# Substitutions in a minibinder against an Hsp90 ATPase activator homologue domain

The target was the Activator of Hsp90 ATPase homologue 1/2-like C-terminal domain-containing protein from the Bacteroidota/Chlorobiota group.

Target sequence: MAKKFKYNWKEFTLQAAFRGTPEKLFKMWTEPKLLCKWFLTGAKVELKKGGEYVFMWVNDAMESGKVLEVRKNSLFSFTFAGGKCDVKFRKSGKDCVVTLRQYGILTDESHKVGTHMGCQLGWTFFFANLKSVLESGTDLREFNPKHLKEGTVFY

Starting binder sequence: EPFFVIRVRNGRYVYVYSEDGLYILRDEDGDELVVSEKNPEAVRKALRYLIRHGDIKELIEYLRRR

Structure prediction before any mutation:
Amino acid sequence: MAKKFKYNWKEFTLQAAFRGTPEKLFKMWTEPKLLCKWFLTGAKVELKKGGEYVFMWVNDAMESGKVLEVRKNSLFSFTFAGGKCDVKFRKSGKDCVVTLRQYGILTDESHKVGTHMGCQLGWTFFFANLKSVLESGTDLREFNPKHLKEGTVFY
Amino acid sequence: EPFFVIRVRNGRYVYVYSEDGLYILRDEDGDELVVSEKNPEAVRKALRYLIRHGDIKELIEYLRRR
Repeated sequence: MAKKFKYNWKEFTLQAAFRGTPEKLFKMWTEPKLLCKWFLTGAKVELKKGGEYVFMWVNDAMESGKVLEVRKNSLFSFTFAGGKCDVKFRKSGKDCVVTLRQYGILTDESHKVGTHMGCQLGWTFFFANLKSVLESGTDLREFNPKHLKEGTVFY
Repeated sequence: EPFFVIRVRNGRYVYVYSEDGLYILRDEDGDELVVSEKNPEAVRKALRYLIRHGDIKELIEYLRRR
């Protein structure tokens, strides 16, 4: 029998290990000042169920929404890109395993490309940048306004 | 201790703190927005708006409409 494959366009999961405790990584994902060290250039987070968040990136892209669930040092869940993100934190020796699941993604062609593929690429870069900042203090993001104005340099 | 304080015409205050290349913008209602100097245009727009209006929630709505 031929092997069947059905890719799930409604969600994806990313996972990586980071040097630090679940408490440290949870703060990196929930405190506006720490979010701005690796992910954002403007941030607001009311860290409670029903709280408002605002994310602003270096390219002036903006996302806002609601915090869906918070379990201290364990789960940060929020609305994102028309769907939802769950970020989980698990101790693994001296490291923290961070698991991001984005789900509820619409499956028309625009959302497959713009949201599923686009967010998966963006989260992958920022996972790498988070690791770089934590391990070396090096921020991989592009900040030169000349490059950002061209609109084709995204990171 | 704030880096500086803005007194808005309506008698309200906006508090600006500075830490590690970040500005923490806080109004009297307890609303707060962090902005990075690494995006200086965003900082300039935020401060210009707050000088006139003094309200973080209104600033966020202004930025969202853009």

Nothing here was measured; every structure and every effect on binding is a prediction.

1. V43Y+R64K gave a large predicted loss against the starting binder, which remained the template, the best design so far and the basis of the next mutant. Binder R64, on the second helix, had rested against target M62 and hydrogen-bonded to target S64, and the lysine did neither. Binder L22 also lost target C36. Position 43, on the binder's first helix, had no lasting target contact before or after, so any effect of the bulky tyrosine was probably indirect.

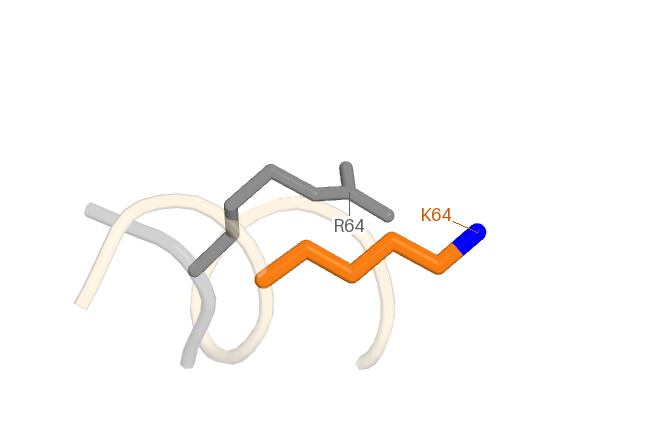
R64K with the old binder laid onto the new pose, the old side chain gray and the new one orange; target residues, blue in the close-ups, are here too distant to draw. The close-ups each come from a single predicted structure, whose polar contacts are dashed; the discussion ignores those that don't recur across predictions.

2. E19H+K38R was computed to be strongly unfavorable. E19, on the binder's second strand, had formed a salt bridge with target K33, while binder loop residue K38 had paired with target D139 and leaned on target F143. The mutant could not be placed reliably, so its contacts were unknown. Arginine preserves a charge and histidine removes one, making E19H the likelier cause.

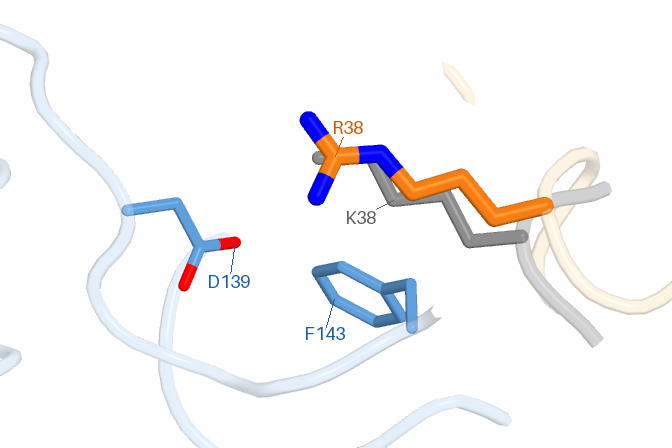
K38R with target D139 and F143, the mutant laid onto the template's pose.

3. E19Y+L33M was predicted to weaken binding greatly. The binder shifted to another pose, in which Y19 did not replace the salt bridge to target K33, and M33, on the fourth strand, lacked the leucine's contact with target A43. Losing the acid may again have mattered, but the two effects could not be separated.

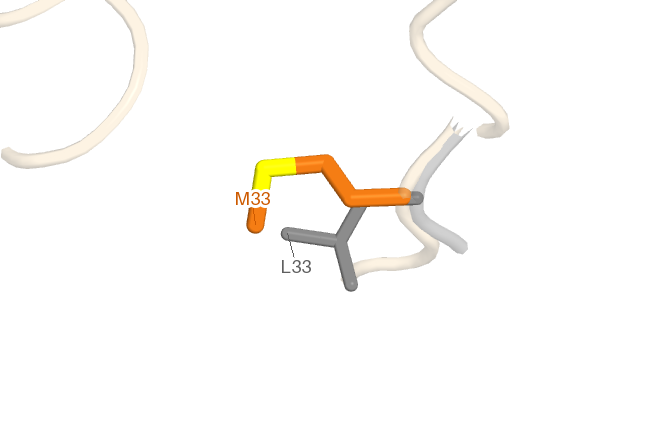
L33M, with the old binder laid onto the new pose.

4. I60Y+L63V left predicted binding about the same and was not kept. These second-helix positions had touched target V54 and M56, respectively. Binder Y60 now lay against target E52, S64, G65 and K66, and binder V63 against target M62, E63 and S64. Elsewhere, binder K45 gained a salt bridge to target D60 while binder D31 lost one to target K44, suggesting an exchange of roughly equivalent contacts.

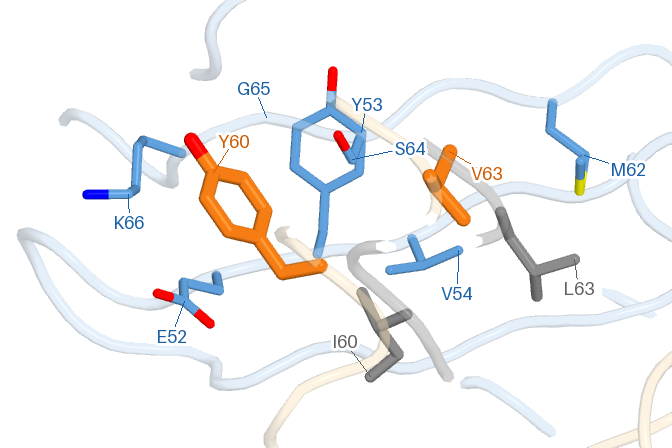
I60Y+L63V with target E52, V54, M62, S64 and K66 among the residues drawn, the old binder laid onto the new pose.

5. L22K+N39Q brought a large predicted loss. L22, on the binder's third strand, had nestled against target K33 and C36, and binder loop residue N39 against target T41. The pose changed, and neither replacement held a contact. A lysine beside target K33 could have been repelled, and the longer glutamine may have fitted poorly.

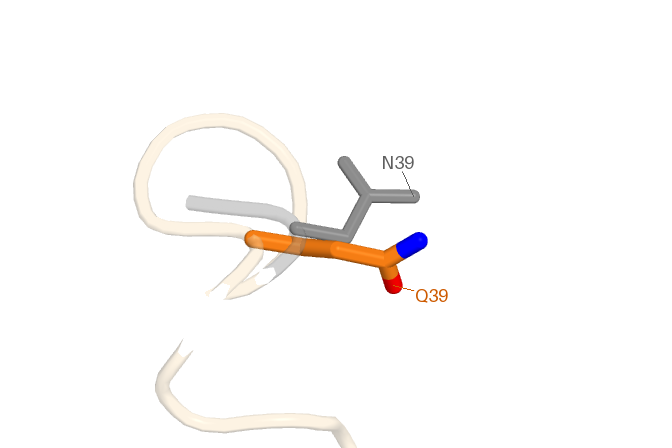
N39Q, with the old binder superimposed on the new pose.

6. E32N+L63F was computed to be highly unfavorable. Binder E32 had only grazed target K44, whereas binder L63 had made a hydrophobic contact with target M56. The binder settled differently, with neither new residue engaged. A rigid phenyl ring may have been hard to accommodate where leucine had fitted, although E32N could also have contributed.

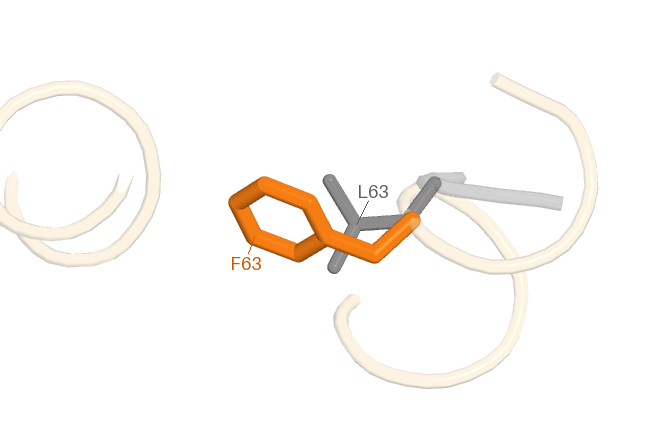
L63F, with the old binder laid onto the new pose.

7. L22W+V35Y was predicted to weaken binding sharply. Binder L22 had contacted target K33 and C36, and binder V35 had brushed target T41 and G42. In the altered pose, neither aromatic residue found a stable partner. The added bulk plausibly obstructed the binder's fourth strand, which in the template formed backbone hydrogen bonds with target T41 and A43.

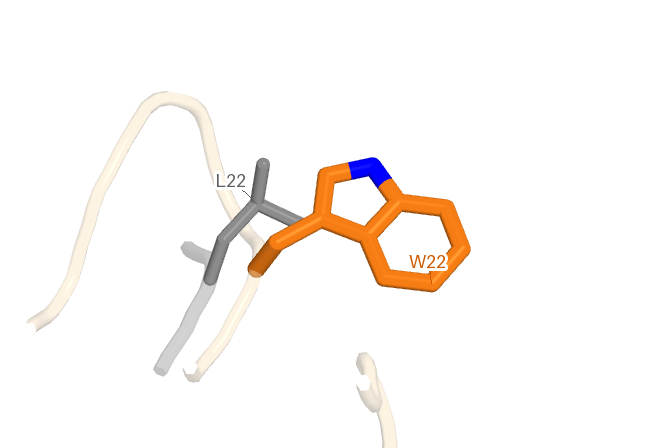
L22W, with the old binder overlaid on the new pose.

8. F3H+Y62W produced a predicted gain and became the template. Neither position 3, on the binder's first strand, nor position 62, on its second helix, touched the target consistently before or after. The one new interaction was a hydrogen bond from binder N39 to target T41. An effect through the binder's own fold was possible, but the contacts did little to explain the gain.

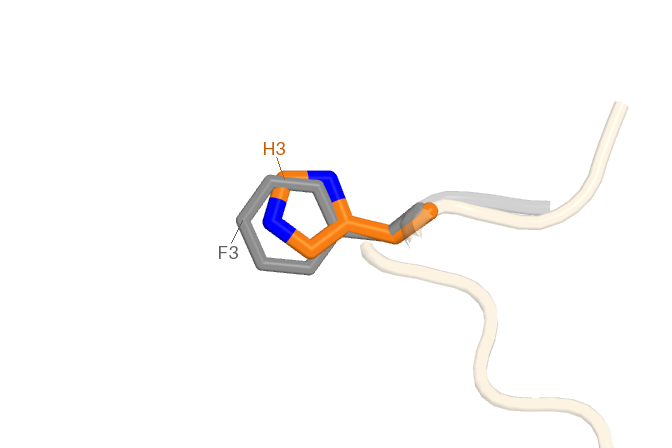
F3H, with no target residue near enough to draw.

9. L22N+L33M showed a large predicted loss against the new template. Binder N22 hydrogen-bonded to the backbone of target K33 where leucine had packed against that residue, and binder M33 touched target G42 instead of A43. Salt bridges appeared from binder D20 to target K37 and from binder K45 to target D60. These polar additions apparently could not make up for the fit of one or both leucines.

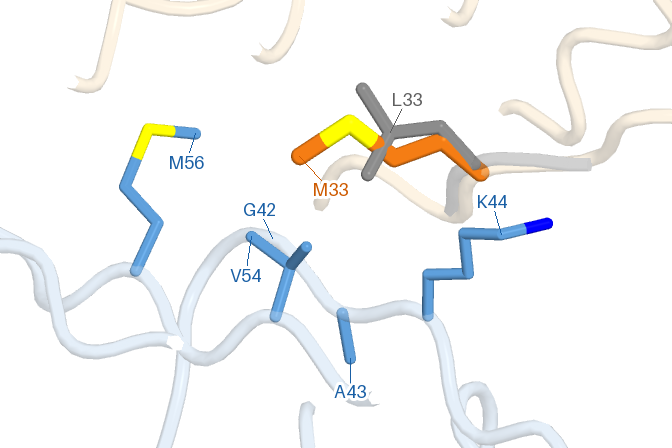
L33M with target G42, A43, K44, V54 and M56.

10. E19D+E32W was computed to be unfavorable. Binder D19 kept the salt bridge to target K33 but no longer lay along that residue. Binder W32 spread over target P32, K44 and V45, where glutamate had hardly made contact. The shorter acid's lost packing or the tryptophan's bulk might have been responsible; either way, covering more of this patch did not secure a gain.

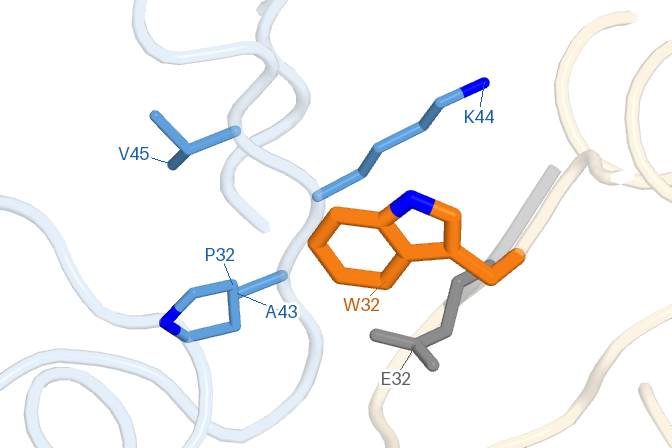
E32W with target P32, A43, K44 and V45.

11. E19R+V35F was predicted to weaken binding. Arginine reversed the charge facing target K33, and that contact disappeared. Binder F35 reached target G42 and M56, but binder L63 lost M56 at the same time. The ring therefore seemed to displace an existing hydrophobic contact, leaving little to offset the missing salt bridge.

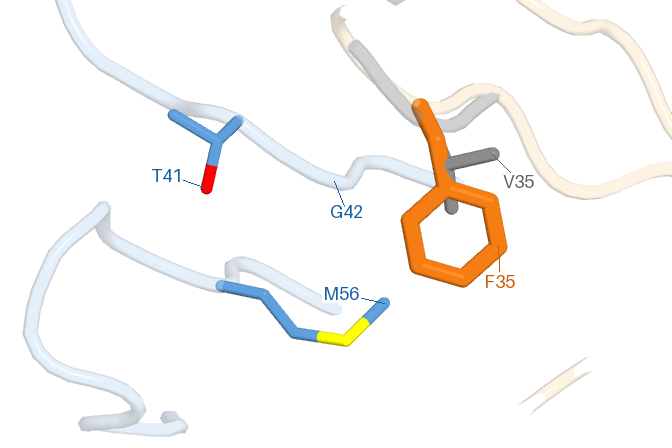
V35F with target T41, G42 and M56.

12. L33F+R64Y came out as a predicted loss. Binder F33 retained target A43 and added G42 and M56, while binder L63 again lost M56. Binder Y64 stayed against target M62 without the arginine's hydrogen bond to target S64, and binder N39 lost a hydrogen bond to the backbone of target V58. Crowding near M56 and the missing polar contacts were both plausible causes.

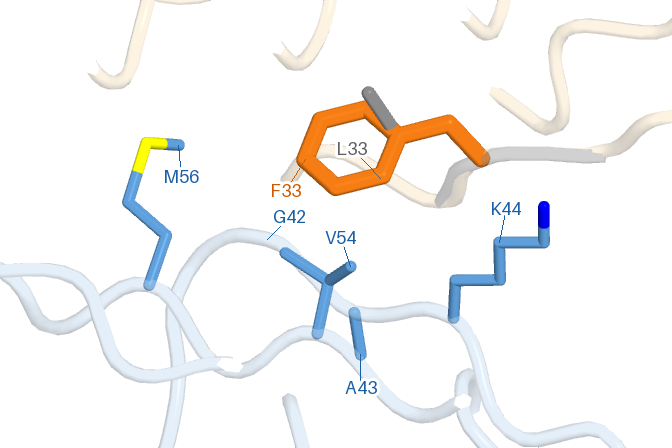
L33F with target G42, A43, K44, V54 and M56.

13. E32Y+K45H was computed to be about neutral, and the template stood. Binder Y32 lay against target P32 and K44 and hydrogen-bonded to the backbone of target V45. Binder H45 gave up the lysine's marginal contact with target D60. An aromatic residue thus appeared tolerable at binder position 32, though its extra contacts yielded no net benefit in this pair.

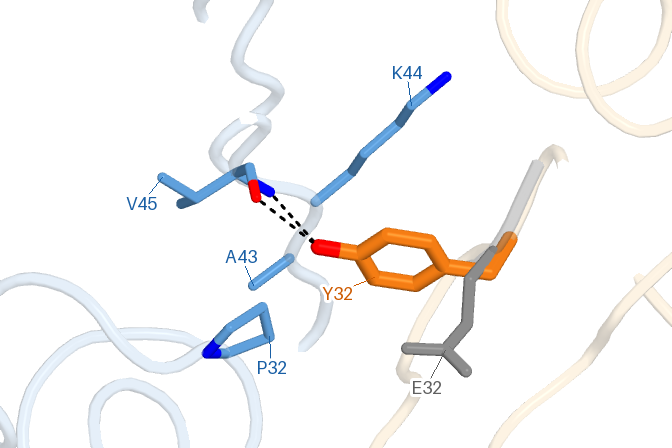
E32Y with target P32, A43, K44 and V45.

14. I51K+R64K was predicted to strengthen binding and became the template. Binder K64 preserved the arginine's contacts with target M62 and S64 and added a salt bridge to target E52. Position 51, on the binder's first helix, had no persistent contact in either form. The new charge pair may have helped, but I51K could have acted indirectly. Since R64K also appeared in mutant 1, that earlier loss more likely reflected V43Y or the different background.

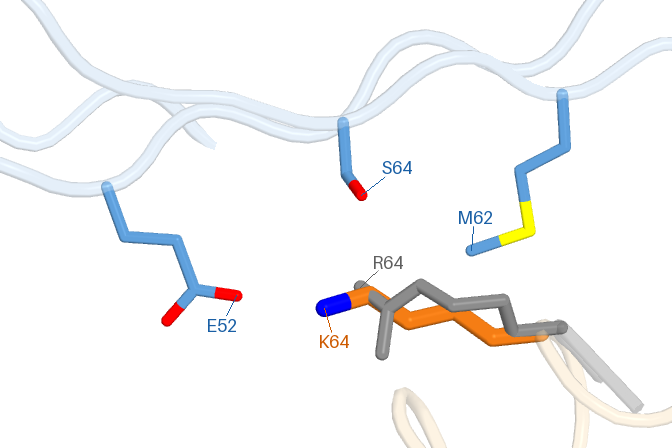
R64K with target E52, M62 and S64.

15. S36D+K38I led to a large predicted loss, with no dependable pose. Binder S36 had sat against target T41 and shared a backbone hydrogen bond with it, and binder K38 had engaged target D139 and F143. Isoleucine cannot form that salt bridge, and aspartate placed a charge at a close strand pairing, so either could have unsettled this end of the interface.

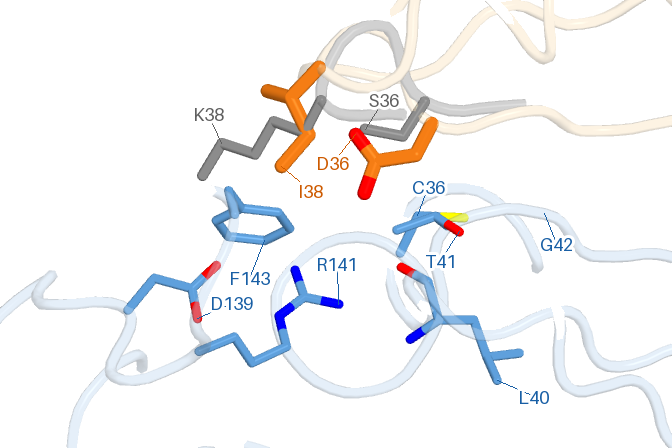
S36D+K38I with target C36, T41, D139, R141 and F143 among the residues drawn, the mutant laid onto the template's pose.

16. L22V+A42L was computed to be favorable and was carried forward as the template. On the binder's first helix, L42 reached target M56, where alanine had made no regular contact. Binder V22 kept target K33 but gave up C36, which binder S36 now touched. Binder L33 also gained target M56, and binder D20 formed a salt bridge with target K33 as binder I24 and V34 lost contact with it. Fuller hydrophobic enclosure of M56, this time without displacing binder L63, was a reasonable explanation, though neither substitution was tested alone.

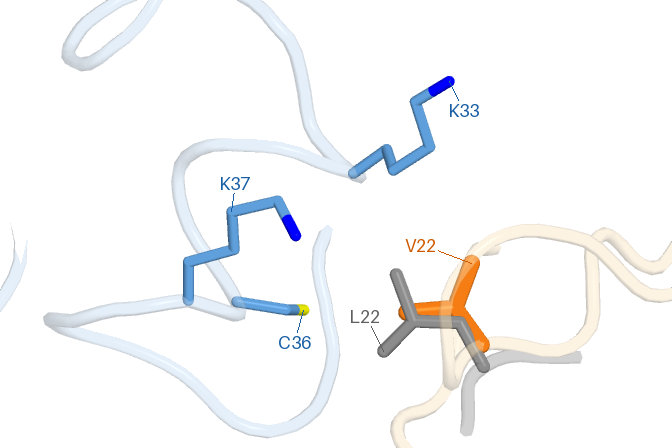
L22V with target K33, C36 and K37.

17. V34T+K38R made no appreciable difference to predicted binding and was not adopted. Binder T34, similar in shape to valine, kept the contact with target P32 and the backbone hydrogen bond to target A43. Binder R38 held target D139 and F143 as lysine had. This tolerance of arginine pointed further toward E19H as the problem in mutant 2.

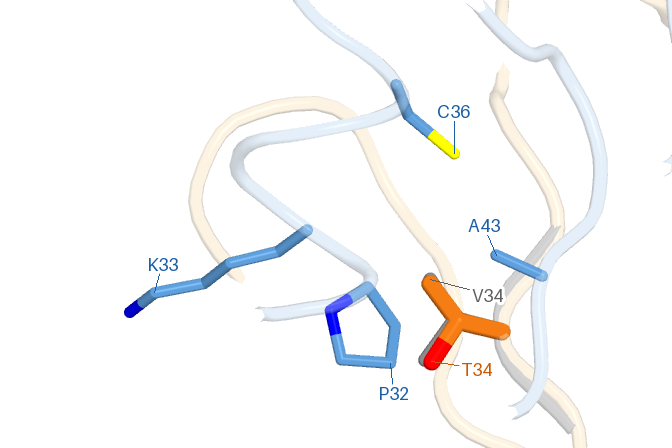
V34T with target P32, K33, C36 and A43.

18. V34T+E37K was predicted to weaken binding severely, and the binder's placement became uncertain. Because V34T had just been tolerated, suspicion fell on E37K. Binder E37, in a loop, had no sustained target contact, so the contacts did not explain the result. The charge reversal might have disturbed the loop or the approach to a lysine-rich target surface.

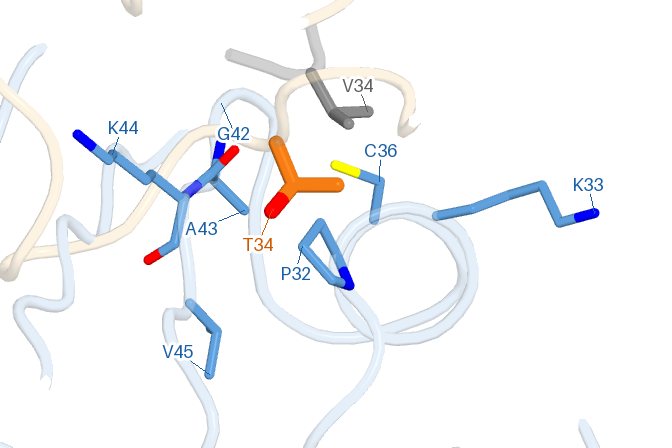
V34T with target P32, K33, C36 and G42 to V45, the mutant laid onto the template's pose.

19. V35T+N39A was computed to be very unfavorable. Binder N39 had both touched and hydrogen-bonded to target T41, and binder V35 had lightly contacted target T41 and G42. The binder adopted another pose in which neither new residue was engaged. Removing the amide was a plausible cause, as was adding polarity to the pairing strand.

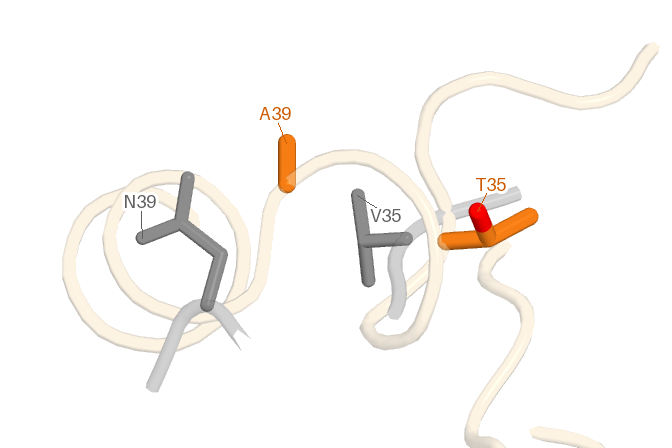
V35T+N39A, with the old binder laid onto the new pose.

The best design overall was mutant 16, which carried F3H+L22V+A42L+I51K+Y62W+R64K. It showed a large predicted gain over the starting binder, and its interface was modelled with confidence.

Final binder sequence: EPHFVIRVRNGRYVYVYSEDGVYILRDEDGDELVVSEKNPELVRKALRYLKRHGDIKELIEWLKRR

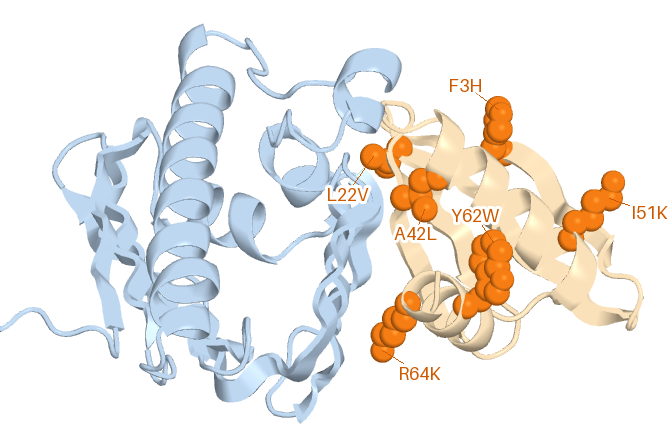
The whole final complex, with the target pale blue, the binder pale orange and the side chains that differ from the start as orange spheres.

The predictions favored a binder whose fourth strand paired with the target, through backbone hydrogen bonds from binder V34 to target A43 and from binder S36 to target T41. Along this stretch of the binder, the preferred residues were leucine at 33, valine or threonine at 34, valine at 35 and serine at 36. In the following loop they were glutamate at 37, lysine or arginine at 38 for target D139 and F143, and asparagine at 39 for target T41.

On one side of that strand, target K33 was best met by the acids E19 and D20 and an aliphatic residue at binder position 22. On the other, the predictions favored binder leucines 33, 42 and 63 around target M56, with binder I60 on target V54. Lysine or arginine at binder position 64 supplied both a long chain for target M62 and a hydrogen bond to target S64; the salt bridge to target E52 did not persist in the final model.

Every mutant that replaced binder E19, L33, V35 or N39 was a predicted loss, as were those with lysine, asparagine or tryptophan at position 22, E37K, or S36D+K38I. Because substitutions came in pairs, these were cautions rather than verdicts on single residues. Aromatic rings at binder positions 32, 33, 35 and 60 could add contacts, but none came with a gain. The predictions favored keeping the strand pairing and its flanking charge pairs while filling the space around target M56 with aliphatic side chains.